Scientist: The target is an SDR family NAD(P)-dependent oxidoreductase from Bacteroidota, possibly just one domain: MKNVLVTGANKGIGFEVAKQLAELGYFVFLGCRDLKKGLEAVDSLKELDILNVEALKIDVSDLASVREAASVLTSKIEVLDVLINAGSLESR

The starting binder is a nanobody, numbered sequentially along its chain: QVQLVESGGGLVQAGGSLRLSCAASGFTISGYFMAWYRQAPGKEREWVAAIDIDSTYTKYADSVKGRFTISRDNAKNTVYLQMNSLKPEDTAVYYCYVHYRRDYWGQGTQVTVSA

In silico complex, binder last:
């Protein structure tokens, strides 16, 4: 199962991208700067029978947060196959 | 060294029950996505059941929904598949799967359901 990180994925375009990639059979790390909102978004996907997802706290504007997220990913996967920064895809 | 070892397979008559076990070693199963797959002779391996990282959600293939139950016992580092109301079409090798760093598979356990 290939690994994907979608940042800014708790709502909007990022959430829909994460959902569609999980439906295609990727394991999706749903990236959100607020872990609580990320967990809620993951629960929403699980209620839709999408279980190949996991929340990841990441704030792409904060280097310390990015380093911490990279450390977590290194412990969980060998290869990150796709990275999508969905926050840059939204007008807000 | 990460290992998944399935057990509990065997020969059973249609309508019977089996419980498969997947004992994990080399990592702690708590916090990881796990699943059961099966492969019948001449067919591709197909997904059967999945359990989320904290065991709150489970999902089943339509062909087994209502008959099979996946569960996790973190204290025993083991995942189970309870199979009830077995049918001949359930005959396959059953594989345990974990998404931990990369894909890991067990060796498989044979389940044979006679008419």

How does it sit?

Colleague: It has no reliable placement on the target. Every structure and binding effect here comes from prediction, not laboratory measurement. Each round makes swaps in the incumbent, the best binder so far.

Scientist: Are valine in place of Ile29 in CDR1 and tyrosine in place of His99 in CDR3 neutral for binding?

Colleague: No, the pair is predicted to be detrimental. Neither design docks convincingly, so contacts can't tell us why.

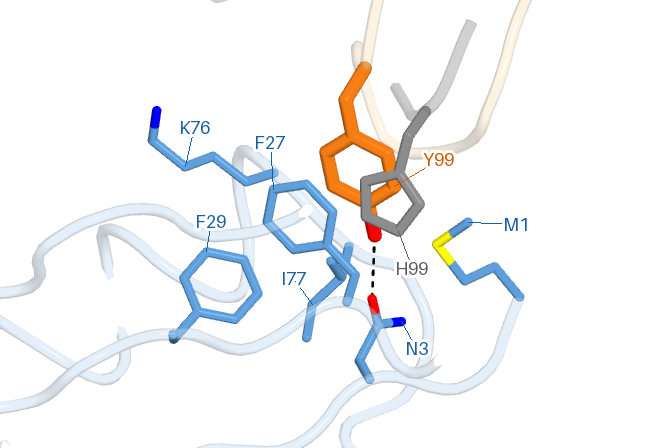
Tyrosine in place of His99 with target Met1, Asn3 and Phe27; close-ups show old side chains gray, new ones orange and target residues blue. Dashes in these pictures mark polar contacts in a single prediction; a bond that most other predictions lack is treated as absent in the text.

Scientist: Tyrosine in place of His99, alone, would impair recognition. True?

Colleague: True, by prediction. The larger ring is unfavorable even without the valine, and the pose remains uncertain.

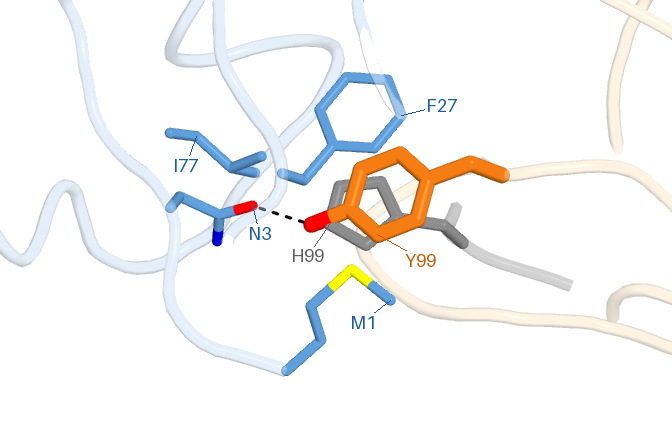
Tyrosine in place of His99, with target Met1, Asn3, Phe27 and Ile77.

Scientist: Tighter or looser with glutamate in place of Arg101 in CDR3?

Colleague: Looser, in the model. Reversing the charge yields no settled pose to interpret.

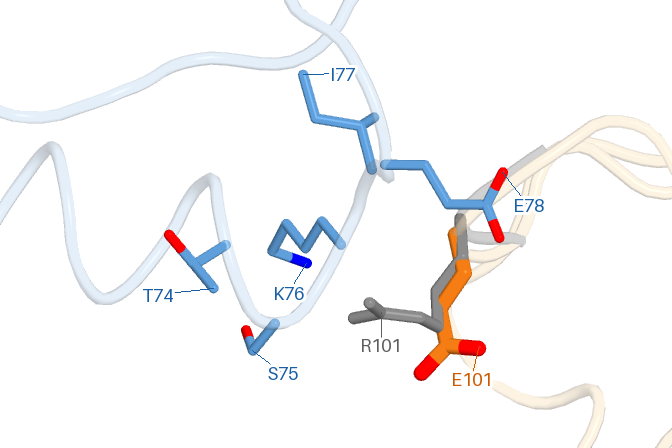
Glutamate in place of Arg101, with target Thr74 through Glu78.

Scientist: In CDR2, are valine in place of Tyr57 and arginine in place of Lys59 neutral?

Colleague: No, they're computed to be detrimental. There is still no dependable pose, and the starting design remains the incumbent.

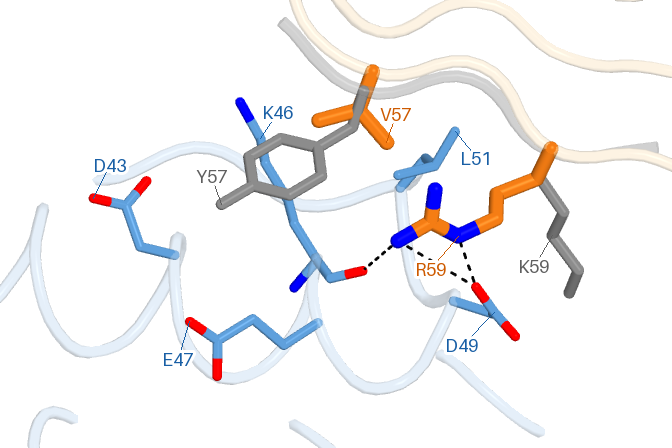
Valine in place of Tyr57 and arginine in place of Lys59, with target Lys46, Asp49 and Leu51.

Scientist: Tyrosine in place of Phe33 in CDR1, with leucine in place of Arg101, would impair recognition. True?

Colleague: Not true; predicted recognition improves greatly, and this becomes the incumbent. A definite pose appears. Tyr33 rests against target Met1, Phe27, Leu51 and Asn52, a largely hydrophobic patch that suits an aromatic ring. Leu101 forms backbone-to-backbone hydrogen bonds with target Lys76 and Glu78. The swaps come together, so neither can take sole credit.

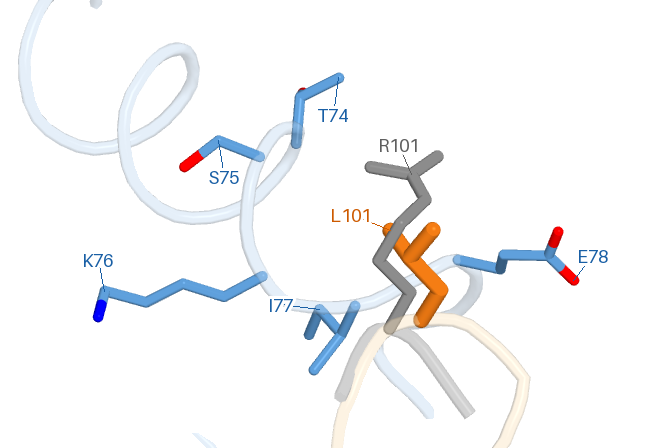
Leucine in place of Arg101, with target Thr74 through Glu78.

Scientist: Tighter or looser with threonine in place of Ile53 in CDR2?

Colleague: Looser, as predicted. Isoleucine lies against target Glu54, whereas the smaller threonine only grazes it and Lys46. Binder His99 also loses contact with target Phe29. Leu101 gains some packing, apparently too little to compensate.

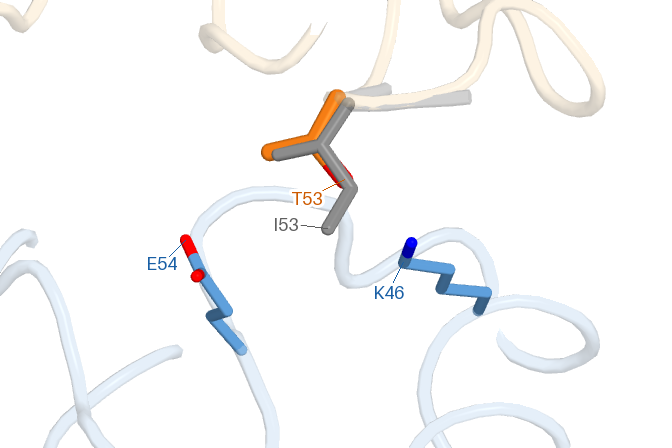
Threonine in place of Ile53, with target Lys46 and Glu54.

Scientist: Is valine in place of Tyr97, at the start of CDR3, neutral?

Colleague: No, it's predicted to be highly detrimental. Tyr97 leans on target Met1, and with valine the pose becomes uncertain. The ring may support the interface or the loop's shape.

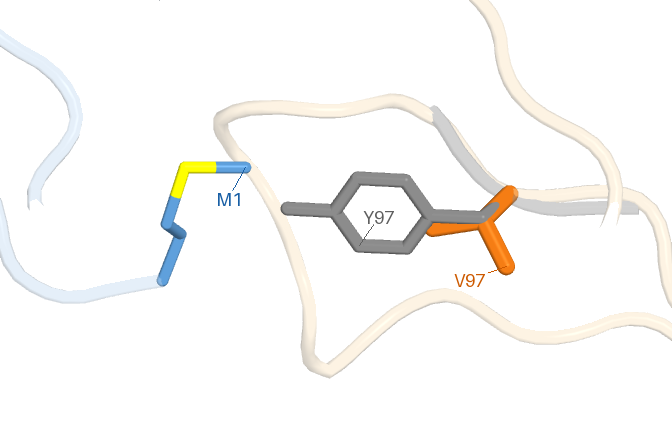
Valine in place of Tyr97, overlaid on the earlier pose, with target Met1.

Scientist: Lysine in place of Tyr57 would impair recognition. True?

Colleague: Not true; modelled recognition improves, and Lys57 is carried forward. The tyrosine covers target Lys46, Glu47 and Leu51. Lysine keeps the Leu51 contact and forms a salt bridge with target Asp49, while binder Asp54 gains one with Lys46. Those matched charges plausibly outweigh the lost packing.

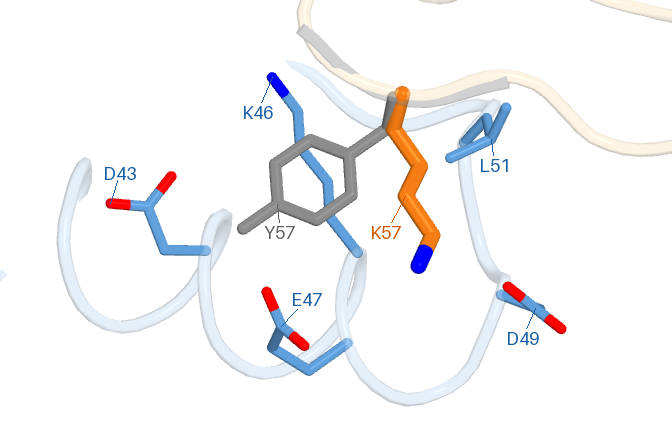
Lysine in place of Tyr57, with target Lys46, Glu47, Asp49 and Leu51.

Scientist: Tighter or looser with tyrosine in place of Lys57 and, in CDR3, alanine in place of Tyr100?

Colleague: Much looser, the prediction says. Tyr57 regains its old packing, but both of those salt bridges go. Tyr100 only brushes target Ser75 and Lys76, and alanine similarly brushes Lys76 and Ile77. This round can't apportion the loss.

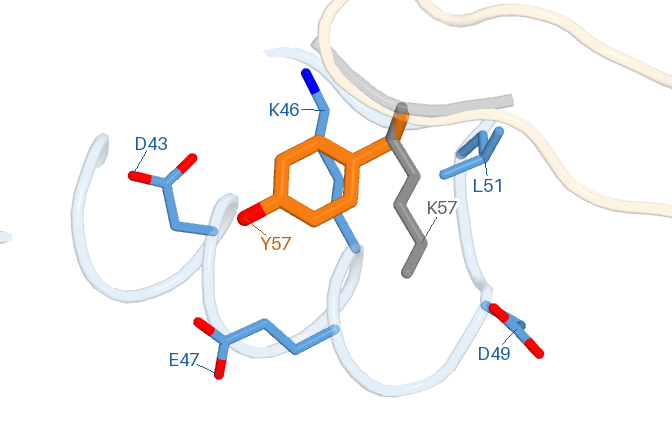
Tyrosine in place of Lys57, with target Lys46, Glu47, Asp49 and Leu51.

Scientist: Take histidine in place of Tyr32 in CDR1, with leucine in place of Ile53 and isoleucine in place of Thr56 in CDR2. Neutral?

Colleague: No, the computed effect is strongly detrimental. Leu53 still meets target Glu54, but positions 32 and 56 lose their faint contacts with target Ser75 and Lys46, respectively. Binder Tyr97 loses a hydrogen bond to the backbone of target Met1, and binder His99 stops packing there, suggesting a disturbed CDR3.

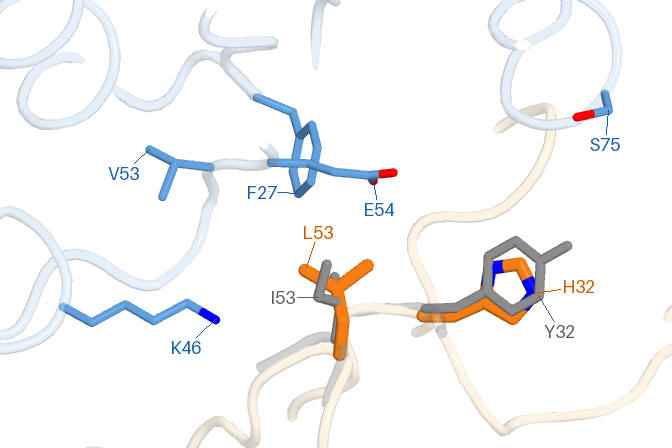
Leucine in place of Ile53 and histidine in place of Tyr32, with target Glu54 and Ser75.

Scientist: Arginine in place of Tyr32, phenylalanine in place of Leu101 and tyrosine in place of Arg102 would impair recognition. True?

Colleague: True, and severely, in the model. Phe101 adds packing against target Ile77 and Glu78, and Tyr102 lies on Glu78 as the arginine does, though without a complementary charge. Arg32 has no stable contact, and Tyr97 again loses its hydrogen bond. Extra packing doesn't guarantee a better design.

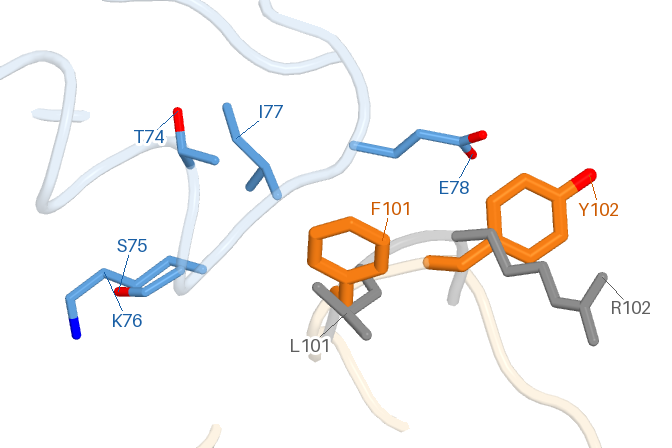
Phenylalanine in place of Leu101 and tyrosine in place of Arg102, with target Thr74 through Glu78.

Scientist: Tighter or looser with only alanine in place of Tyr100?

Colleague: Far looser, by prediction. Contacts don't explain it: both side chains scarcely reach the target, and the variant even gains Leu101 packing and a salt bridge from Arg102 to target Glu78. Perhaps the tyrosine shapes CDR3. This swap could account for much of the earlier loss when paired with Tyr57.

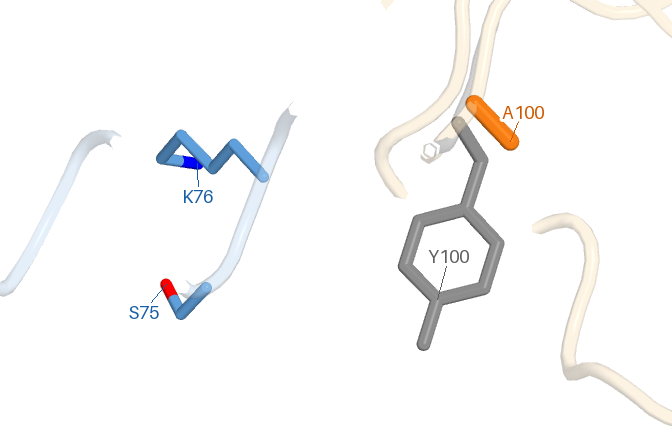
Alanine in place of Tyr100, with target Ser75 and Lys76.

Scientist: Are serine in place of Met34 in CDR1, tyrosine in place of Lys57 and arginine in place of Leu101 neutral together?

Colleague: No, they're expected to be detrimental. Position 34 has no lasting target contact either way, though methionine there usually fills the nanobody's core. Both CDR2 salt bridges disappear again. Arg101 keeps the backbone bond to target Lys76, so that bond doesn't require leucine.

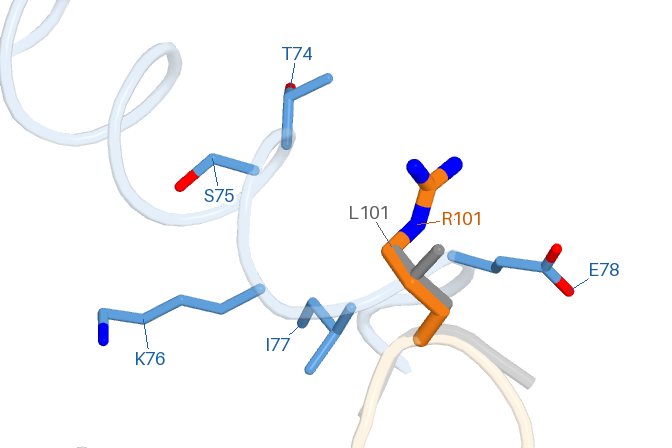
Arginine in place of Leu101, with target Thr74 through Glu78.

Scientist: Serine in place of Tyr33, phenylalanine in place of Tyr97 and isoleucine in place of Leu101 would impair recognition. True?

Colleague: True; the predicted loss is large, and no reliable pose survives. Serine can't cover the patch under Tyr33, phenylalanine lacks the hydroxyl for bonding to target Met1, and isoleucine branches close to a hydrogen-bonded backbone. Any of them could contribute.

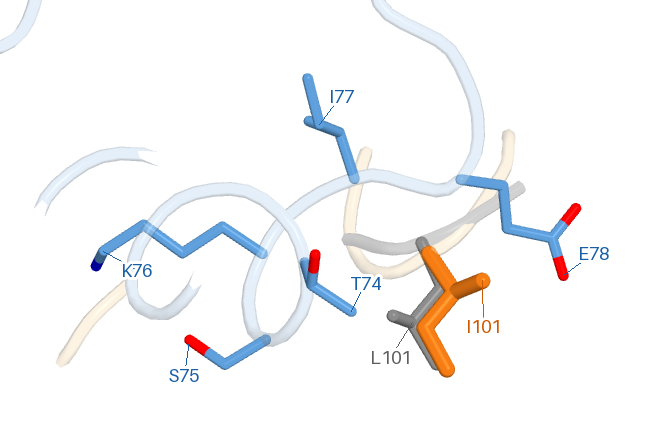
Isoleucine in place of Leu101, overlaid on the earlier pose, with target Thr74 through Glu78.

Scientist: Tighter or looser with histidine in place of Tyr33 and asparagine in place of Asp54?

Colleague: Much looser, as modelled, with the placement again in doubt. Histidine is smaller and more polar, probably a poorer match for target Phe27 and Leu51. Uncharged asparagine can't keep the salt bridge to target Lys46.

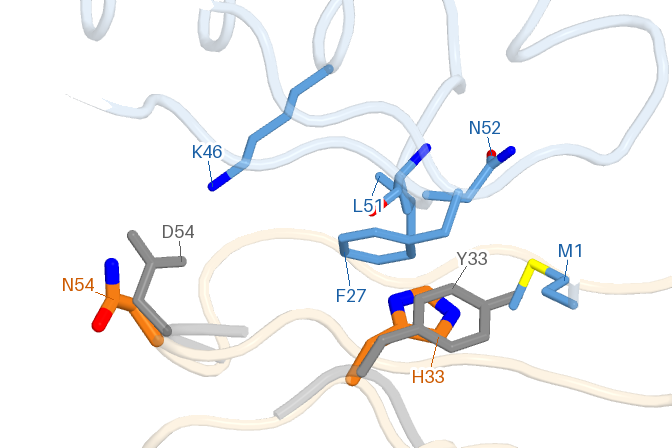
Histidine in place of Tyr33 and asparagine in place of Asp54, overlaid on the earlier pose, with target Phe27, Lys46 and Leu51.

Scientist: Are histidine in place of Tyr32 and tyrosine in place of Lys57 neutral?

Colleague: No, they're predicted to be very detrimental. The light touch on target Ser75 and both CDR2 salt bridges go, despite new CDR3 contacts with target Ile77 and Glu78. Tyr97's hydrogen bond vanishes, as in every round replacing Tyr32, so that ring may help position CDR3.

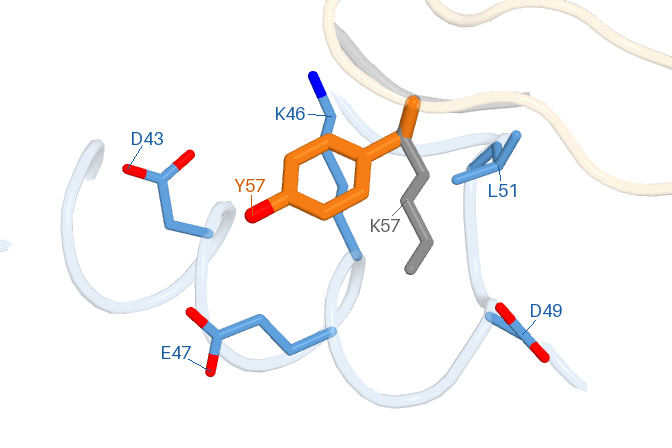
Tyrosine in place of Lys57, with target Lys46, Glu47, Asp49 and Leu51.

Scientist: Glycine in place of Tyr33, serine in place of Tyr97 and arginine in place of Leu101 would impair recognition. True?

Colleague: True, with a large computed loss and no trustworthy pose. Both rings that meet target Met1 are gone. An earlier Arg101 variant still docks, so the missing tyrosines are the likelier cause.

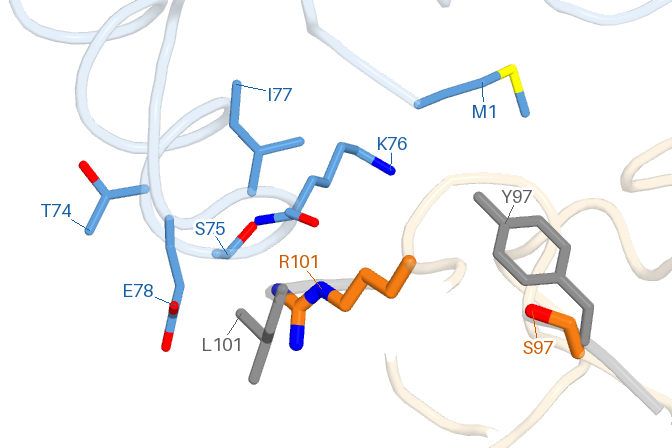
Arginine in place of Leu101 and serine in place of Tyr97, overlaid on the earlier pose, with target Met1 and Thr74 through Glu78.

Scientist: Tighter or looser with asparagine in place of Ile53, tyrosine in place of Lys57 and, in CDR3, glycine in place of Asp103?

Colleague: Tighter, by prediction, making this the incumbent. Asn53 trades packing on target Glu54 for a hydrogen bond to Lys46, while Tyr57 again covers Lys46, Glu47 and Leu51. The salt bridges from positions 54 and 57 go, as do the contacts of Asp103 and Tyr97 with target Met1. The new bond or glycine's flexibility may compensate, but neither is isolated.

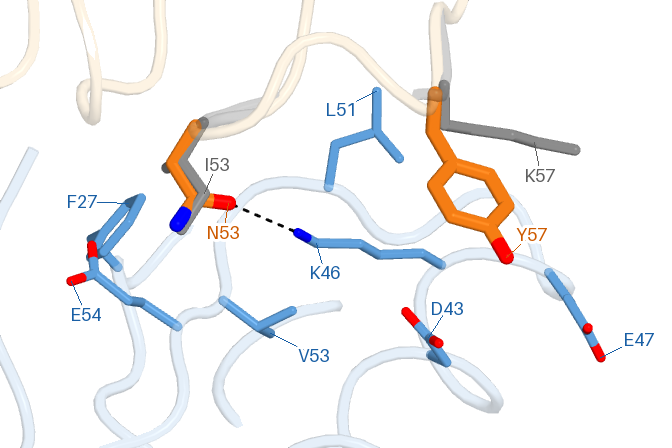
Tyrosine in place of Lys57 and asparagine in place of Ile53, with target Lys46, Glu47, Leu51 and Glu54.

Scientist: Are asparagine in place of Asp54, lysine in place of Tyr100 and phenylalanine in place of Leu101 neutral?

Colleague: No, they're detrimental in the model. Position 54 just skims target Lys46 either way. Phe101 packs along target Ser75 to Ile77 but loses the backbone bond to Glu78. Lys100 removes the tyrosine ring and puts a positive charge near target Lys76, which may also cost something.

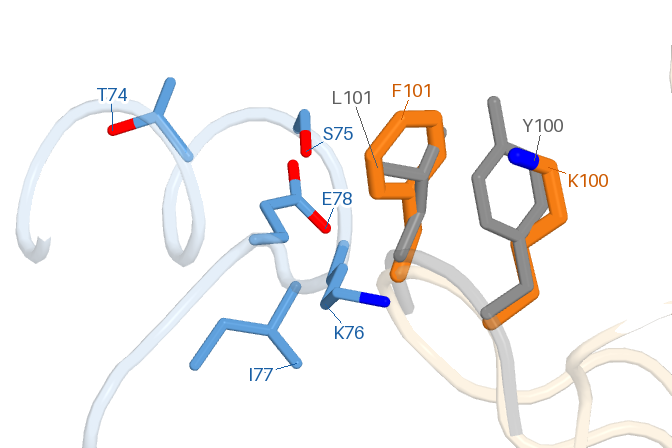
Phenylalanine in place of Leu101 and lysine in place of Tyr100, with target Thr74 through Glu78.

Scientist: Which design is best overall?

Colleague: The one carrying Tyr33, Asn53, Leu101 and Gly103, with the original Tyr57 restored. It has a confident modelled interface and is predicted to bind far better than the start: QVQLVESGGGLVQAGGSLRLSCAASGFTISGYYMAWYRQAPGKEREWVAAIDNDSTYTKYADSVKGRFTISRDNAKNTVYLQMNSLKPEDTAVYYCYVHYLRGYWGQGTQVTVSA

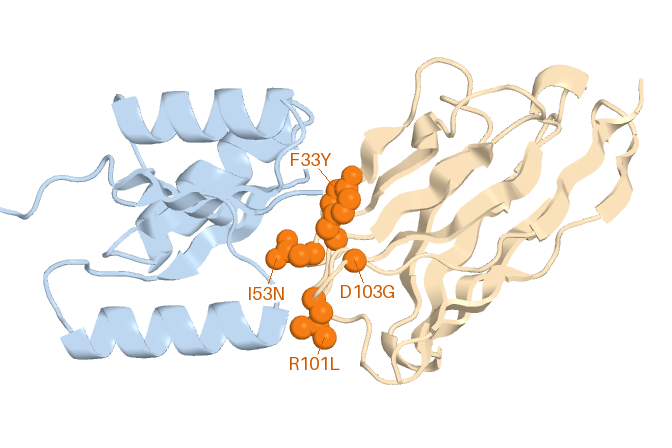
The final complex, target pale blue and binder pale orange, with side chains that differ from the start as orange spheres.

Scientist: So what does this target want from a binder?

Colleague: The predictions favor tyrosine at binder position 33, covering target Met1, Phe27, Leu51 and Asn52. Nearby, His99 packs against Met1 and Phe27 and hydrogen-bonds to target Asn3.

In CDR2, they favor polar partners for target Lys46: Asp52 makes a salt bridge and Asn53 a hydrogen bond. Binder Lys59 bonds to the backbone of target Asp49 and rests on Leu51. Position 57 can use tyrosine's packing or lysine's charge, depending on the accompanying swaps.

In CDR3, they favor Leu101, its backbone paired with target Lys76 and Glu78, and Arg102 lying against Glu78.

Avoid shrinking Tyr97 or Tyr100, even though they contribute little direct contact, and avoid threonine at 53. Replacing Tyr32 or Tyr33, or putting phenylalanine at 101, also fares poorly in the predictions, though that evidence comes only from combined swaps.